# Mutating a nanobody against a 4Fe-4S ferredoxin-type protein

The target was a 4Fe-4S ferredoxin-type domain-containing protein from Chloroflexota, and the sequence used may be just one domain of it. The binder was a 122-residue nanobody (VHH).

Target sequence: MSPLSARTDVPRIDDDRCRCCRRCLAAQTCRYHAFIRFDREEPPVIDAARCGGCRICIPACPFDAVLPPNGRDLPPW

Starting nanobody: QVQLVESGGGLVQAGGSLRLSCAASGRTFPIITMGWFRQAPGKERDIVAAINLLTGLTYYADSVKGRFTISRDNAKNTVYLQMNSLKPEDTAVYYCNARSYDYYNYDYYKSWGQGTQVTVSS

This is the structural model for those sequences.
């Protein structure tokens, strides 16, 4: 684990799973305010400069739309 | 791992009410989200409601908004689904779900209950 893992290893948003909720449950857990939303009808983007790498937003989305970084943490089943 | 125990299902007439409970137990890191899903015969399991246990923020499927309320008792690691104004189309097996995170190993866990049958007759 690098000392700056949050900068190169941030969670990703799966556009197909995201329901574009008005109150995003995952964004509400982010203490770094790293979820950026440019349009209500589009999924948020995670700002790598703000993300602290805690990944607690991943289990916060009931639609599994917040994915672990780099695909290697793909949900098994 | 988190173990989930559901209760409160049954047979009820249309217009009636039921309250489902889901108690979470087991040694694990904090549970982040709990929710209720349902599966009717021949259909895929679909979300009904969810609650974030850190913030209290809730989500409801459009088909249940205004009729169902998800709530929590943090002291007991328990969530409830109050189902009012029940309709025959609410007939399904209702499953509790919990999502937790192992902060030390960066592992994610989804846990499901056994399901409880809700049947709404006309």
């Amino acid at each position: 684990m690098s000392p700056l893992s949050a900068r190169t290893d941030v969670p990703r948003i799966d556009d197909d799973r995201c329901r574009c909720c008005r109150r995003c449950l995952a964004a509400q857990t982010c203490r770094y305010h790293a979820f950026i939303r440019f349009d209500r009808e589009e999924p948020p983007v995670i700002d790598a400069a703000r993300c602290g790498g805690c990944r607690i937003c991943i289990p916060a989305c009931p639609f599994d739309a917040v994915l672990p970084p780099n695909g290697r943490d793909l949900p098994p089943w | 791992q988190v173990q989930l125990v559901e209760s409160g299902g049954g047979l009820v007439q249309a217009g009636g009410s039921l309250r489902l409970s889901c108690a979470a137990s087991g040694r694990t890191f904090p549970i982040i989200t709990m929710g209720w899903f349902r599966q009717a015969p021949g259909k895929e399991r679909d979300i009904v409601a969810a609650i974030n246990l850190l913030t209290g923020l809730t989500y409801y499927a459009d088909s249940v908004k205004g009729r169902f309320t998800i709530s929590r008792d943090n002291a007991k690691n328990t969530v409830y689904l109050q189902m009012n104004s029940l309709k025959p189309e609410d007939t399904a097996v209702y499953y509790c779900n919990a999502r937790s995170y192992d902060y030390y190993n960066y592992d994610y866990y989804k846990s499901w209950g056994q399901g409880t049958q809700v049947t709404v007759s006309s």

Numbering runs sequentially along each chain rather than following an antibody scheme. The target site combined helical residues (L25, Q28, T29, I56, I58, P59, A60) with loop residues such as R55, P62, F63 and D64, giving a largely nonpolar surface mixed with charges. At the start, the nanobody's CDR1 lay against target I56, P59 and A60, CDR2 reached L25 and Q28, and CDR3 stretched from R55 to D64.

Every structure and outcome here was computed, and none was checked by experiment. Each design was made from, and compared with, the best one so far, called the incumbent.

## 1. L57→I + S100→G

This pair was predicted to leave binding about the same, so the starting nanobody remained the incumbent. In CDR2, L57 had rested against target R23, L25 and Q28, and isoleucine kept L25 and Q28. CDR3 position 100 only grazed target P59 as either serine or glycine, while binder T33 picked up packing on target A60.

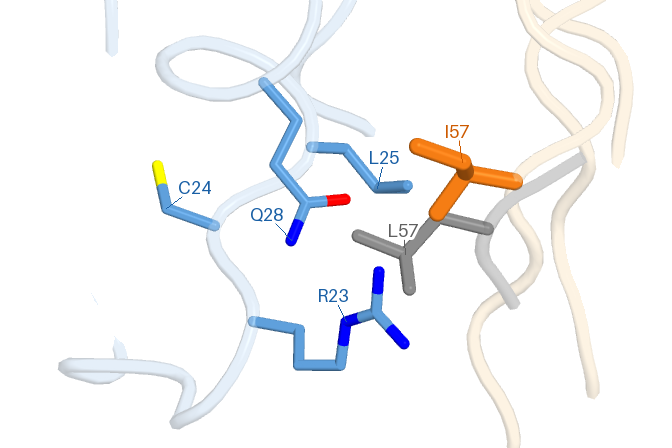
L57→I near target R23, C24, L25 and Q28, with the old side chain gray, the new one orange and target residues blue. Only one of the repeated predictions is pictured each time, with dashes for its possible hydrogen bonds; some don't hold up in repeat predictions, and the text doesn't count them.

## 2. Y59→A + S100→N

Together these mutations were predicted to diminish binding and were discarded. The CDR2 tyrosine had covered target C21, L25 and F63, whereas alanine reached only L25. Position 100 stayed at the fringe of target P59. Losing the ring's broad nonpolar face was the likelier cause, though the pair was not separated.

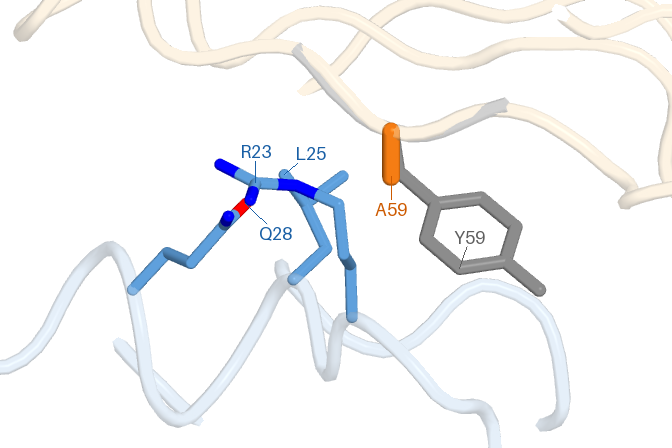
Y59→A with target R23, L25 and Q28, the old binder overlaid on the new pose.

## 3. T33→S + Y106→K

Predicted binding hardly moved with T33→S + Y106→K, and neither was kept. CDR1 T33 had hydrogen-bonded to the backbone of target P59 and A60; serine retained the bond to P59. In CDR3, a tyrosine packed on target R55 became a lysine, putting like charges close together. Binder L57 also left target R23 and L25. These changes looked unfavorable, so the contacts did not explain the neutral result.

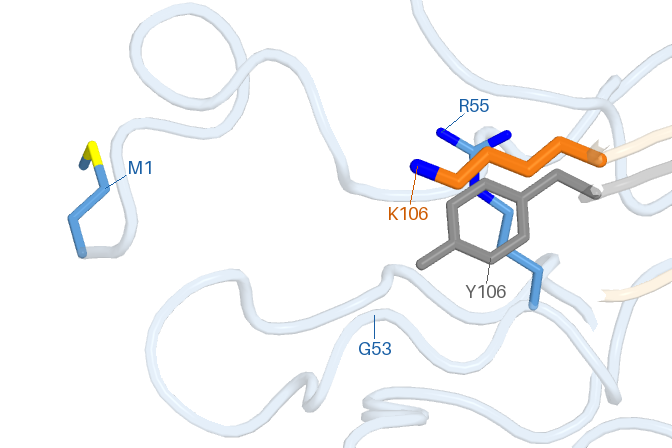
Y106→K with target M1, G53 and R55.

## 4. N52→W

Tryptophan at CDR2 position 52 was predicted to diminish binding and was rejected. The asparagine had only brushed target L25, T29 and A60. Tryptophan packed on Q28 and T29, but binder I32 and L54 both lost target I56, and binder Y108 lost target P68. The large ring probably made its own contacts by displacing the surrounding interface.

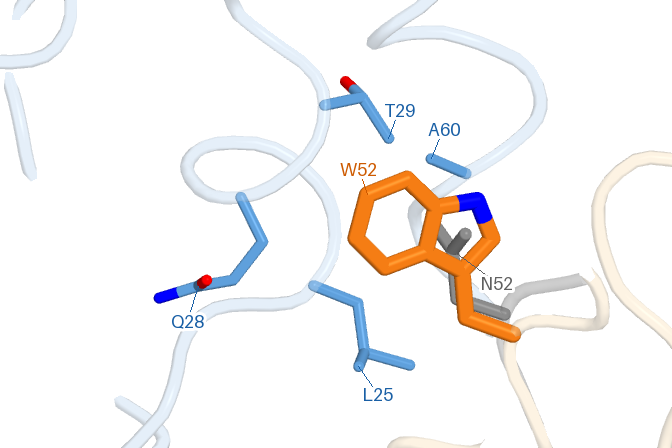
N52→W with target L25, Q28, T29 and A60.

## 5. I32→L + T58→V

The prediction for this pair was diminished binding, so the incumbent stood. In CDR1, I32 had sat against target I56, P59 and A60, and leucine missed A60. CDR2 position 58 lost its marginal touch on target L25, and binder L54 came off target I56. Isoleucine's branching may have fitted better, but either mutation could have been responsible.

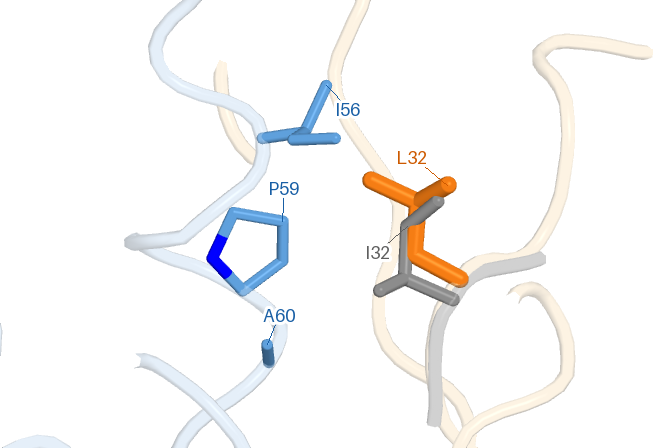
I32→L with target I56, P59 and A60.

## 6. A50→G

A50→G was predicted to diminish binding and was dropped. This CDR2 alanine had pressed its methyl group against target P62, and glycine made no lasting contact. Removing the methyl presumably left a gap beside the proline ring, and glycine may also have loosened the backbone.

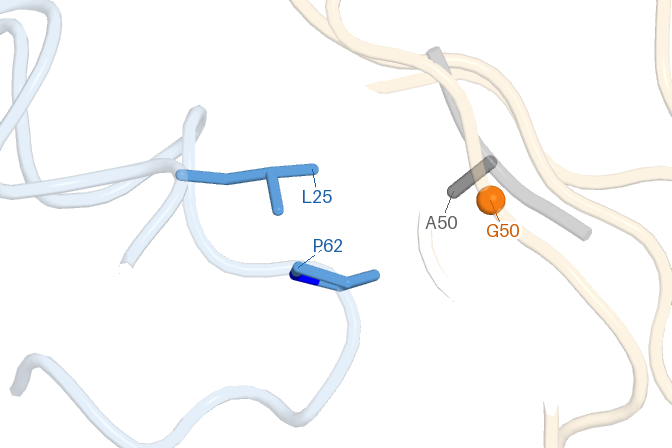
A50→G with target L25 and P62.

## 7. N52→L

Leucine at position 52 was predicted to boost binding, making this design the incumbent. Where the CDR2 asparagine had hardly reached the target, leucine packed on L25, Q28 and T29. Binder T33 gained packing on target A60 but lost its hydrogen bond to P59, and binder L54 left target I56. A medium-sized hydrophobic side chain apparently filled the space without tryptophan's bulk.

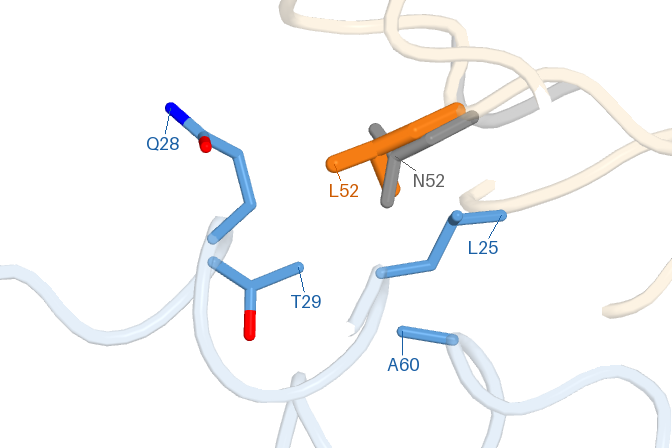
N52→L with target L25, Q28, T29 and A60.

## 8. R99→L

This CDR3 mutation was predicted to diminish binding sharply and was not kept. Arginine had packed on target P59 and P62, hydrogen-bonded to the backbone of C61 and P62, and formed a salt bridge with D64. Leucine kept only the P59 packing. Its side chain cannot hydrogen-bond, which probably left polar target groups without a partner. A new bond from binder Y101 to the target C54 backbone did not compensate.

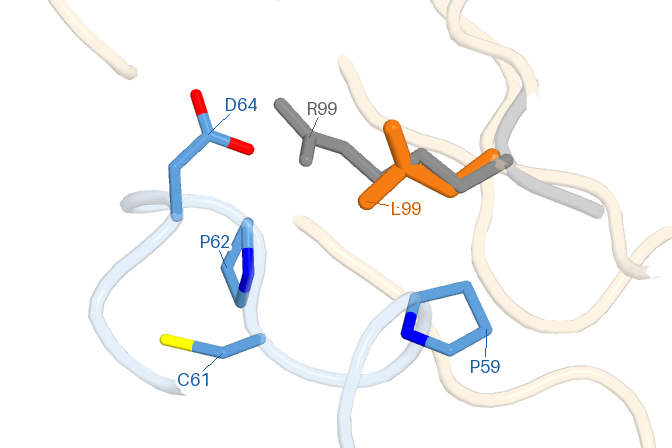
R99→L with target P59, C61, P62 and D64.

## 9. Y109→V

Y109→V made no real difference to predicted binding, and the incumbent stayed. The CDR3 tyrosine had just skimmed target W77, and valine had no consistent contact. In this pose there seemed to be little to lose.

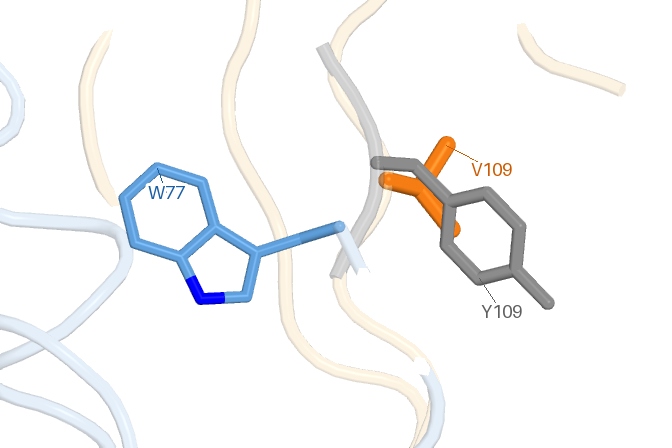
Y109→V with target W77.

## 10. T55→Q

With T55→Q, binding was predicted to get a boost, and the mutation joined L52 in a new incumbent. The CDR2 threonine had packed on target Q28, while the longer glutamine reached T29 as well. Binder L52 added target A60, and binder Y59 packed on target L25. A long, polar side chain plausibly suited this polar stretch of helix and helped seat the loop.

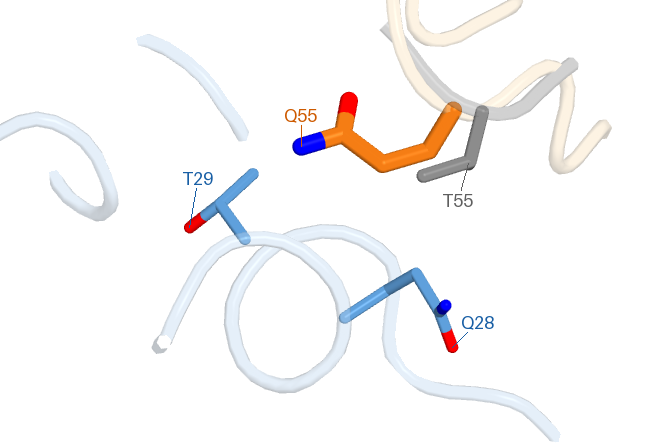
T55→Q with target Q28 and T29.

## 11. Y59→M

Methionine at CDR2 position 59 was predicted to diminish binding and was set aside. It retained the tyrosine's contacts with target L25 and F63 but lost C21, and binder Q55 slipped off target T29. Alanine had also lost C21, suggesting that this patch called for the breadth of a ring as well as hydrophobicity.

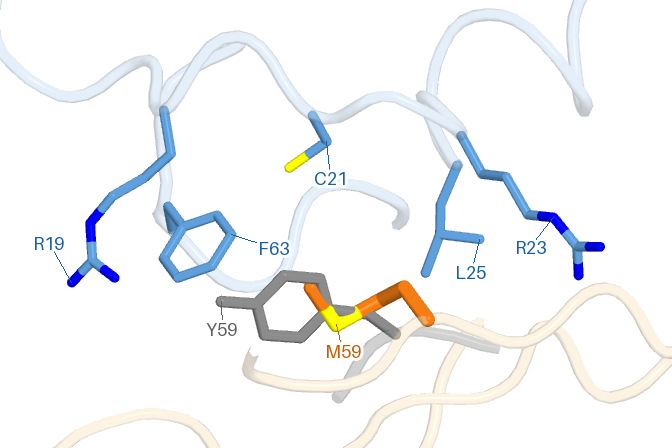
Y59→M with target R19, C21, R23, L25 and F63.

## 12. L57→P

L57→P was predicted to diminish binding, so leucine stayed. Proline held on to target Q28 but gave up R23 and L25. The effect spread along CDR2, with L52 losing target Q28 and Q55 losing both Q28 and T29. Since isoleucine had been tolerated in design 1, proline's constrained backbone may have mattered more than the missing leucine.

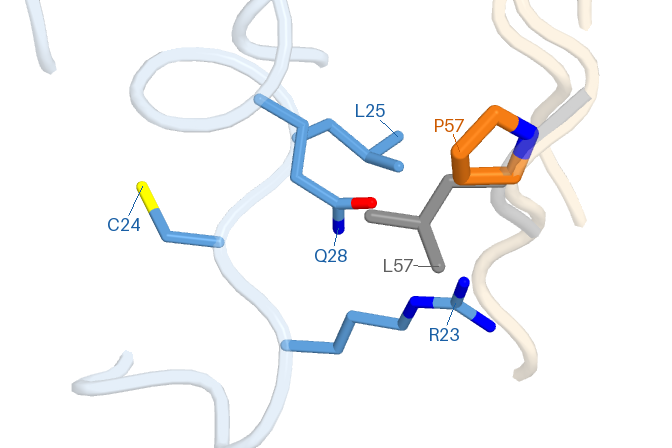
L57→P with target R23, C24, L25 and Q28.

## 13. L52→N

Restoring the original asparagine was predicted to diminish binding greatly, and the incumbent kept L52. Leucine's packing on target L25, Q28, T29 and A60 shrank to a faint touch on T29. Binder Q55 also lost target T29, and binder Y103 lost target I56. The reversal supported the idea that L52 anchored CDR2 and helped position its neighbors.

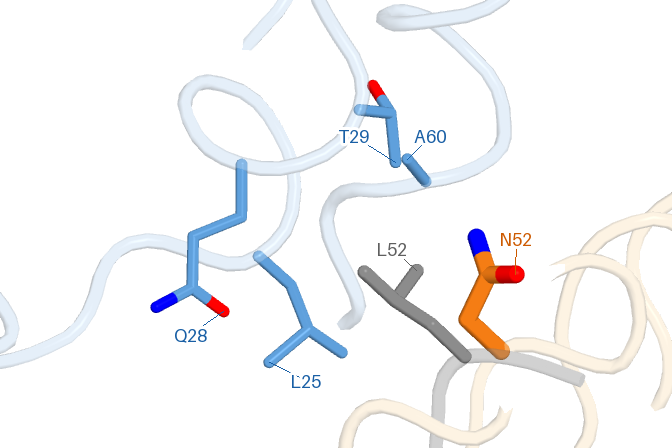
L52→N with target L25, Q28, T29 and A60.

## 14. L52→I

Predicted binding diminished with L52→I, which was not carried forward. Isoleucine kept target L25, T29 and A60 but missed Q28, and binder I32 and T33 lost their hold on target A60. Binder Y106 gained target R55, while binder K65 came near the like-charged target R22. As the two residues are isomers, shape was the likely issue: branching next to the backbone may have disturbed the adjacent CDR1.

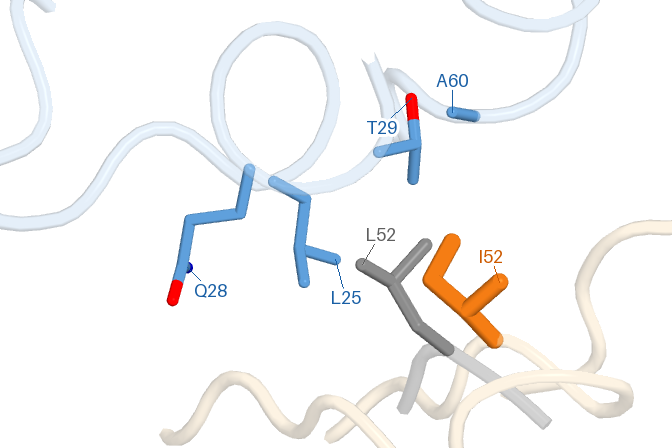
L52→I with target L25, Q28, T29 and A60.

## 15. L54→R + Q55→V

These CDR2 mutations were predicted to diminish binding, and both were discarded. Position 54 made no stable target contact before or after. Valine at 55 only grazed target Q28, where glutamine had packed on Q28 and T29. Binder L52 lost target A60 and binder Y59 lost target L25, undoing the gains of design 10. That pointed toward the shorter side chain at 55, without clearing the arginine.

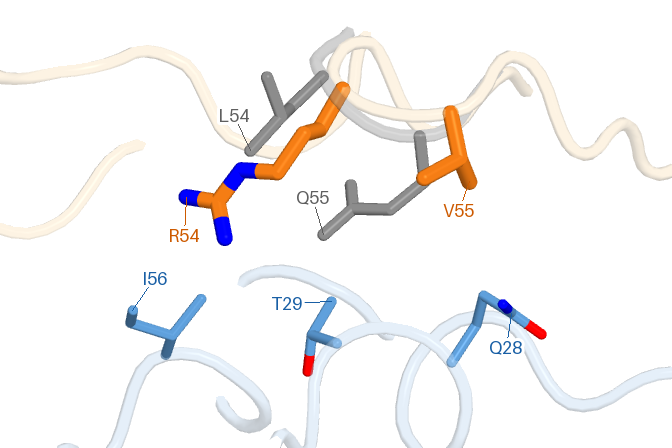
Q55→V and L54→R with target Q28, T29 and I56.

## 16. R99→H

Histidine at CDR3 position 99 was predicted to leave binding roughly unchanged, so arginine remained. Contacts with target C61, P62 and D64 disappeared, but histidine packed on P59 and hydrogen-bonded to its backbone. Binder Y101 gained target C54, I56 and P59, while binder Q55, Y59 and Y108 lost target T29, L25 and P68, respectively. The salt bridge thus appeared dispensable. Unlike leucine, histidine could still bond to the target backbone, which may explain the difference.

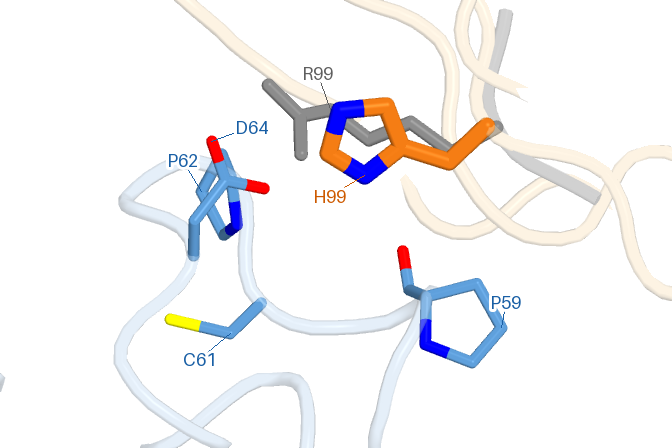
R99→H with target P59, C61, P62 and D64.

## 17. Y104→P

Y104→P had little predicted effect on binding and was not adopted. Neither residue at this CDR3 position made lasting contact with the target. Nearby, binder Y106 gained target R55 as binder Y103 lost target I56. Proline seemed tolerable here, away from the interface.

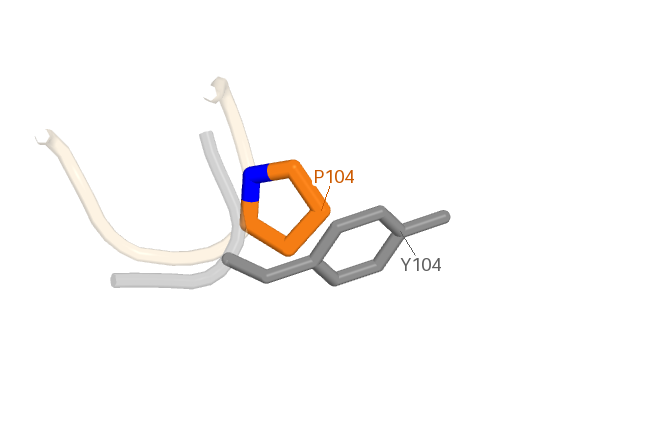
Y104→P, with no target residue near enough to draw.

## 18. L57→T

Binding was predicted to hold about level with L57→T, leaving the incumbent in place. This CDR2 threonine lost target L25, kept R23 and Q28, and added a hydrogen bond to Q28, although binder Q55 lost its packing there. The new polar contact may have offset the lost packing.

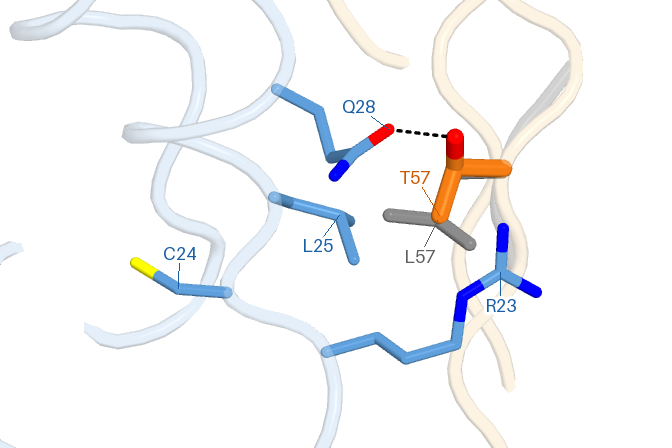
L57→T with target R23, C24, L25 and Q28.

## 19. S100→Q + Y108→H

This CDR3 pair was predicted to boost binding and became the incumbent. Position 100 still only brushed target P59, and histidine gave up the tyrosine's packing on target I58, P59 and P68. Meanwhile, binder Y101 gained a hydrogen bond to the target C54 backbone and packing on I56 and P59. Binder Q55, Y59 and Y103 lost target T29, L25 and I56, respectively. The mutated residues' own contacts did not explain the gain. CDR3 may have settled into a better arrangement, but neither mutation could be credited alone.

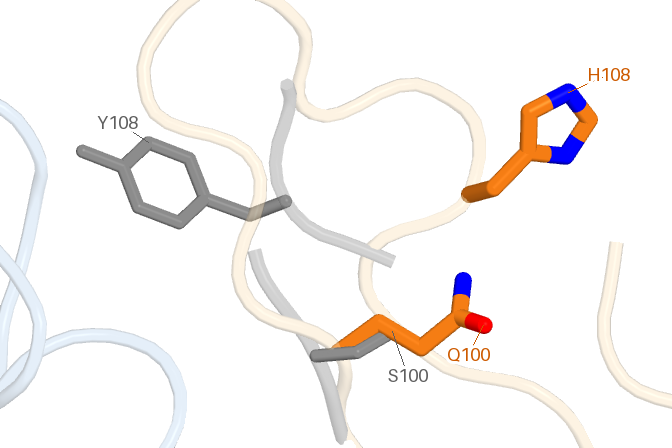
Y108→H and S100→Q, with the old binder overlaid on the new pose and no target residue near enough to draw.

## The overall best design

Design 19 finished best, carrying N52→L + T55→Q + S100→Q + Y108→H. Its interface was modelled with confidence, and it was predicted to bind far better than the starting nanobody.

Final nanobody: QVQLVESGGGLVQAGGSLRLSCAASGRTFPIITMGWFRQAPGKERDIVAAILLLQGLTYYADSVKGRFTISRDNAKNTVYLQMNSLKPEDTAVYYCNARQYDYYNYDHYKSWGQGTQVTVSS

In this model, binder Y106 hydrogen-bonded to target R55 and packed on I58, P68, L74 and P75. Binder Y109 lay against target I58, P59 and L74, so its earlier tolerance of valine might no longer hold. Binder D46 and K110 formed salt bridges with target R19 and D64, respectively.

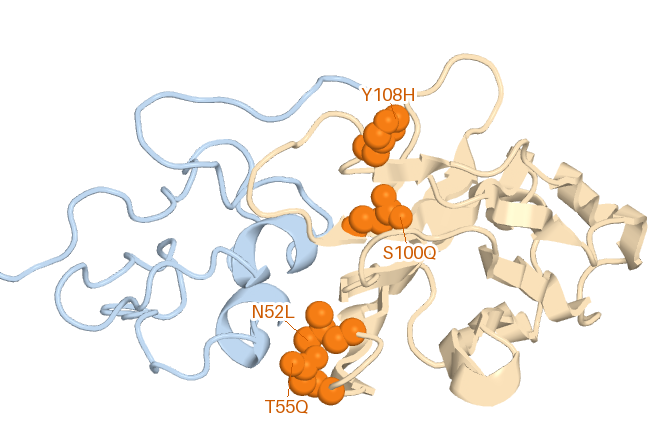
The final complex, with the target pale blue, the binder pale orange and side chains differing from the start shown as orange spheres.

## What the predictions favored for this target

The clearest preference was for leucine at binder position 52, against target L25, Q28, T29 and A60. Around it, the predictions favored glutamine at 55 reaching target Q28, tyrosine at 59 covering target C21 and F63, and alanine at 50 against target P62. Binder position 57 accepted either a hydrophobic residue or threonine.

Binder position 99 seemed to need a side chain able to hydrogen-bond to the target backbone between P59 and P62, with arginine and histidine both serving. Binder I32, T33 and CDR3 tyrosines completed the cover around target I56 to A60, and Q100 with H108 was favored as a pair.

The mutations to avoid were asparagine, tryptophan or isoleucine in place of L52, glycine at 50, proline at 57, loss of the ring at 59 and, especially, leucine at 99. Across the site, the predictions favored side chains that fitted closely while leaving their neighbors seated on the target.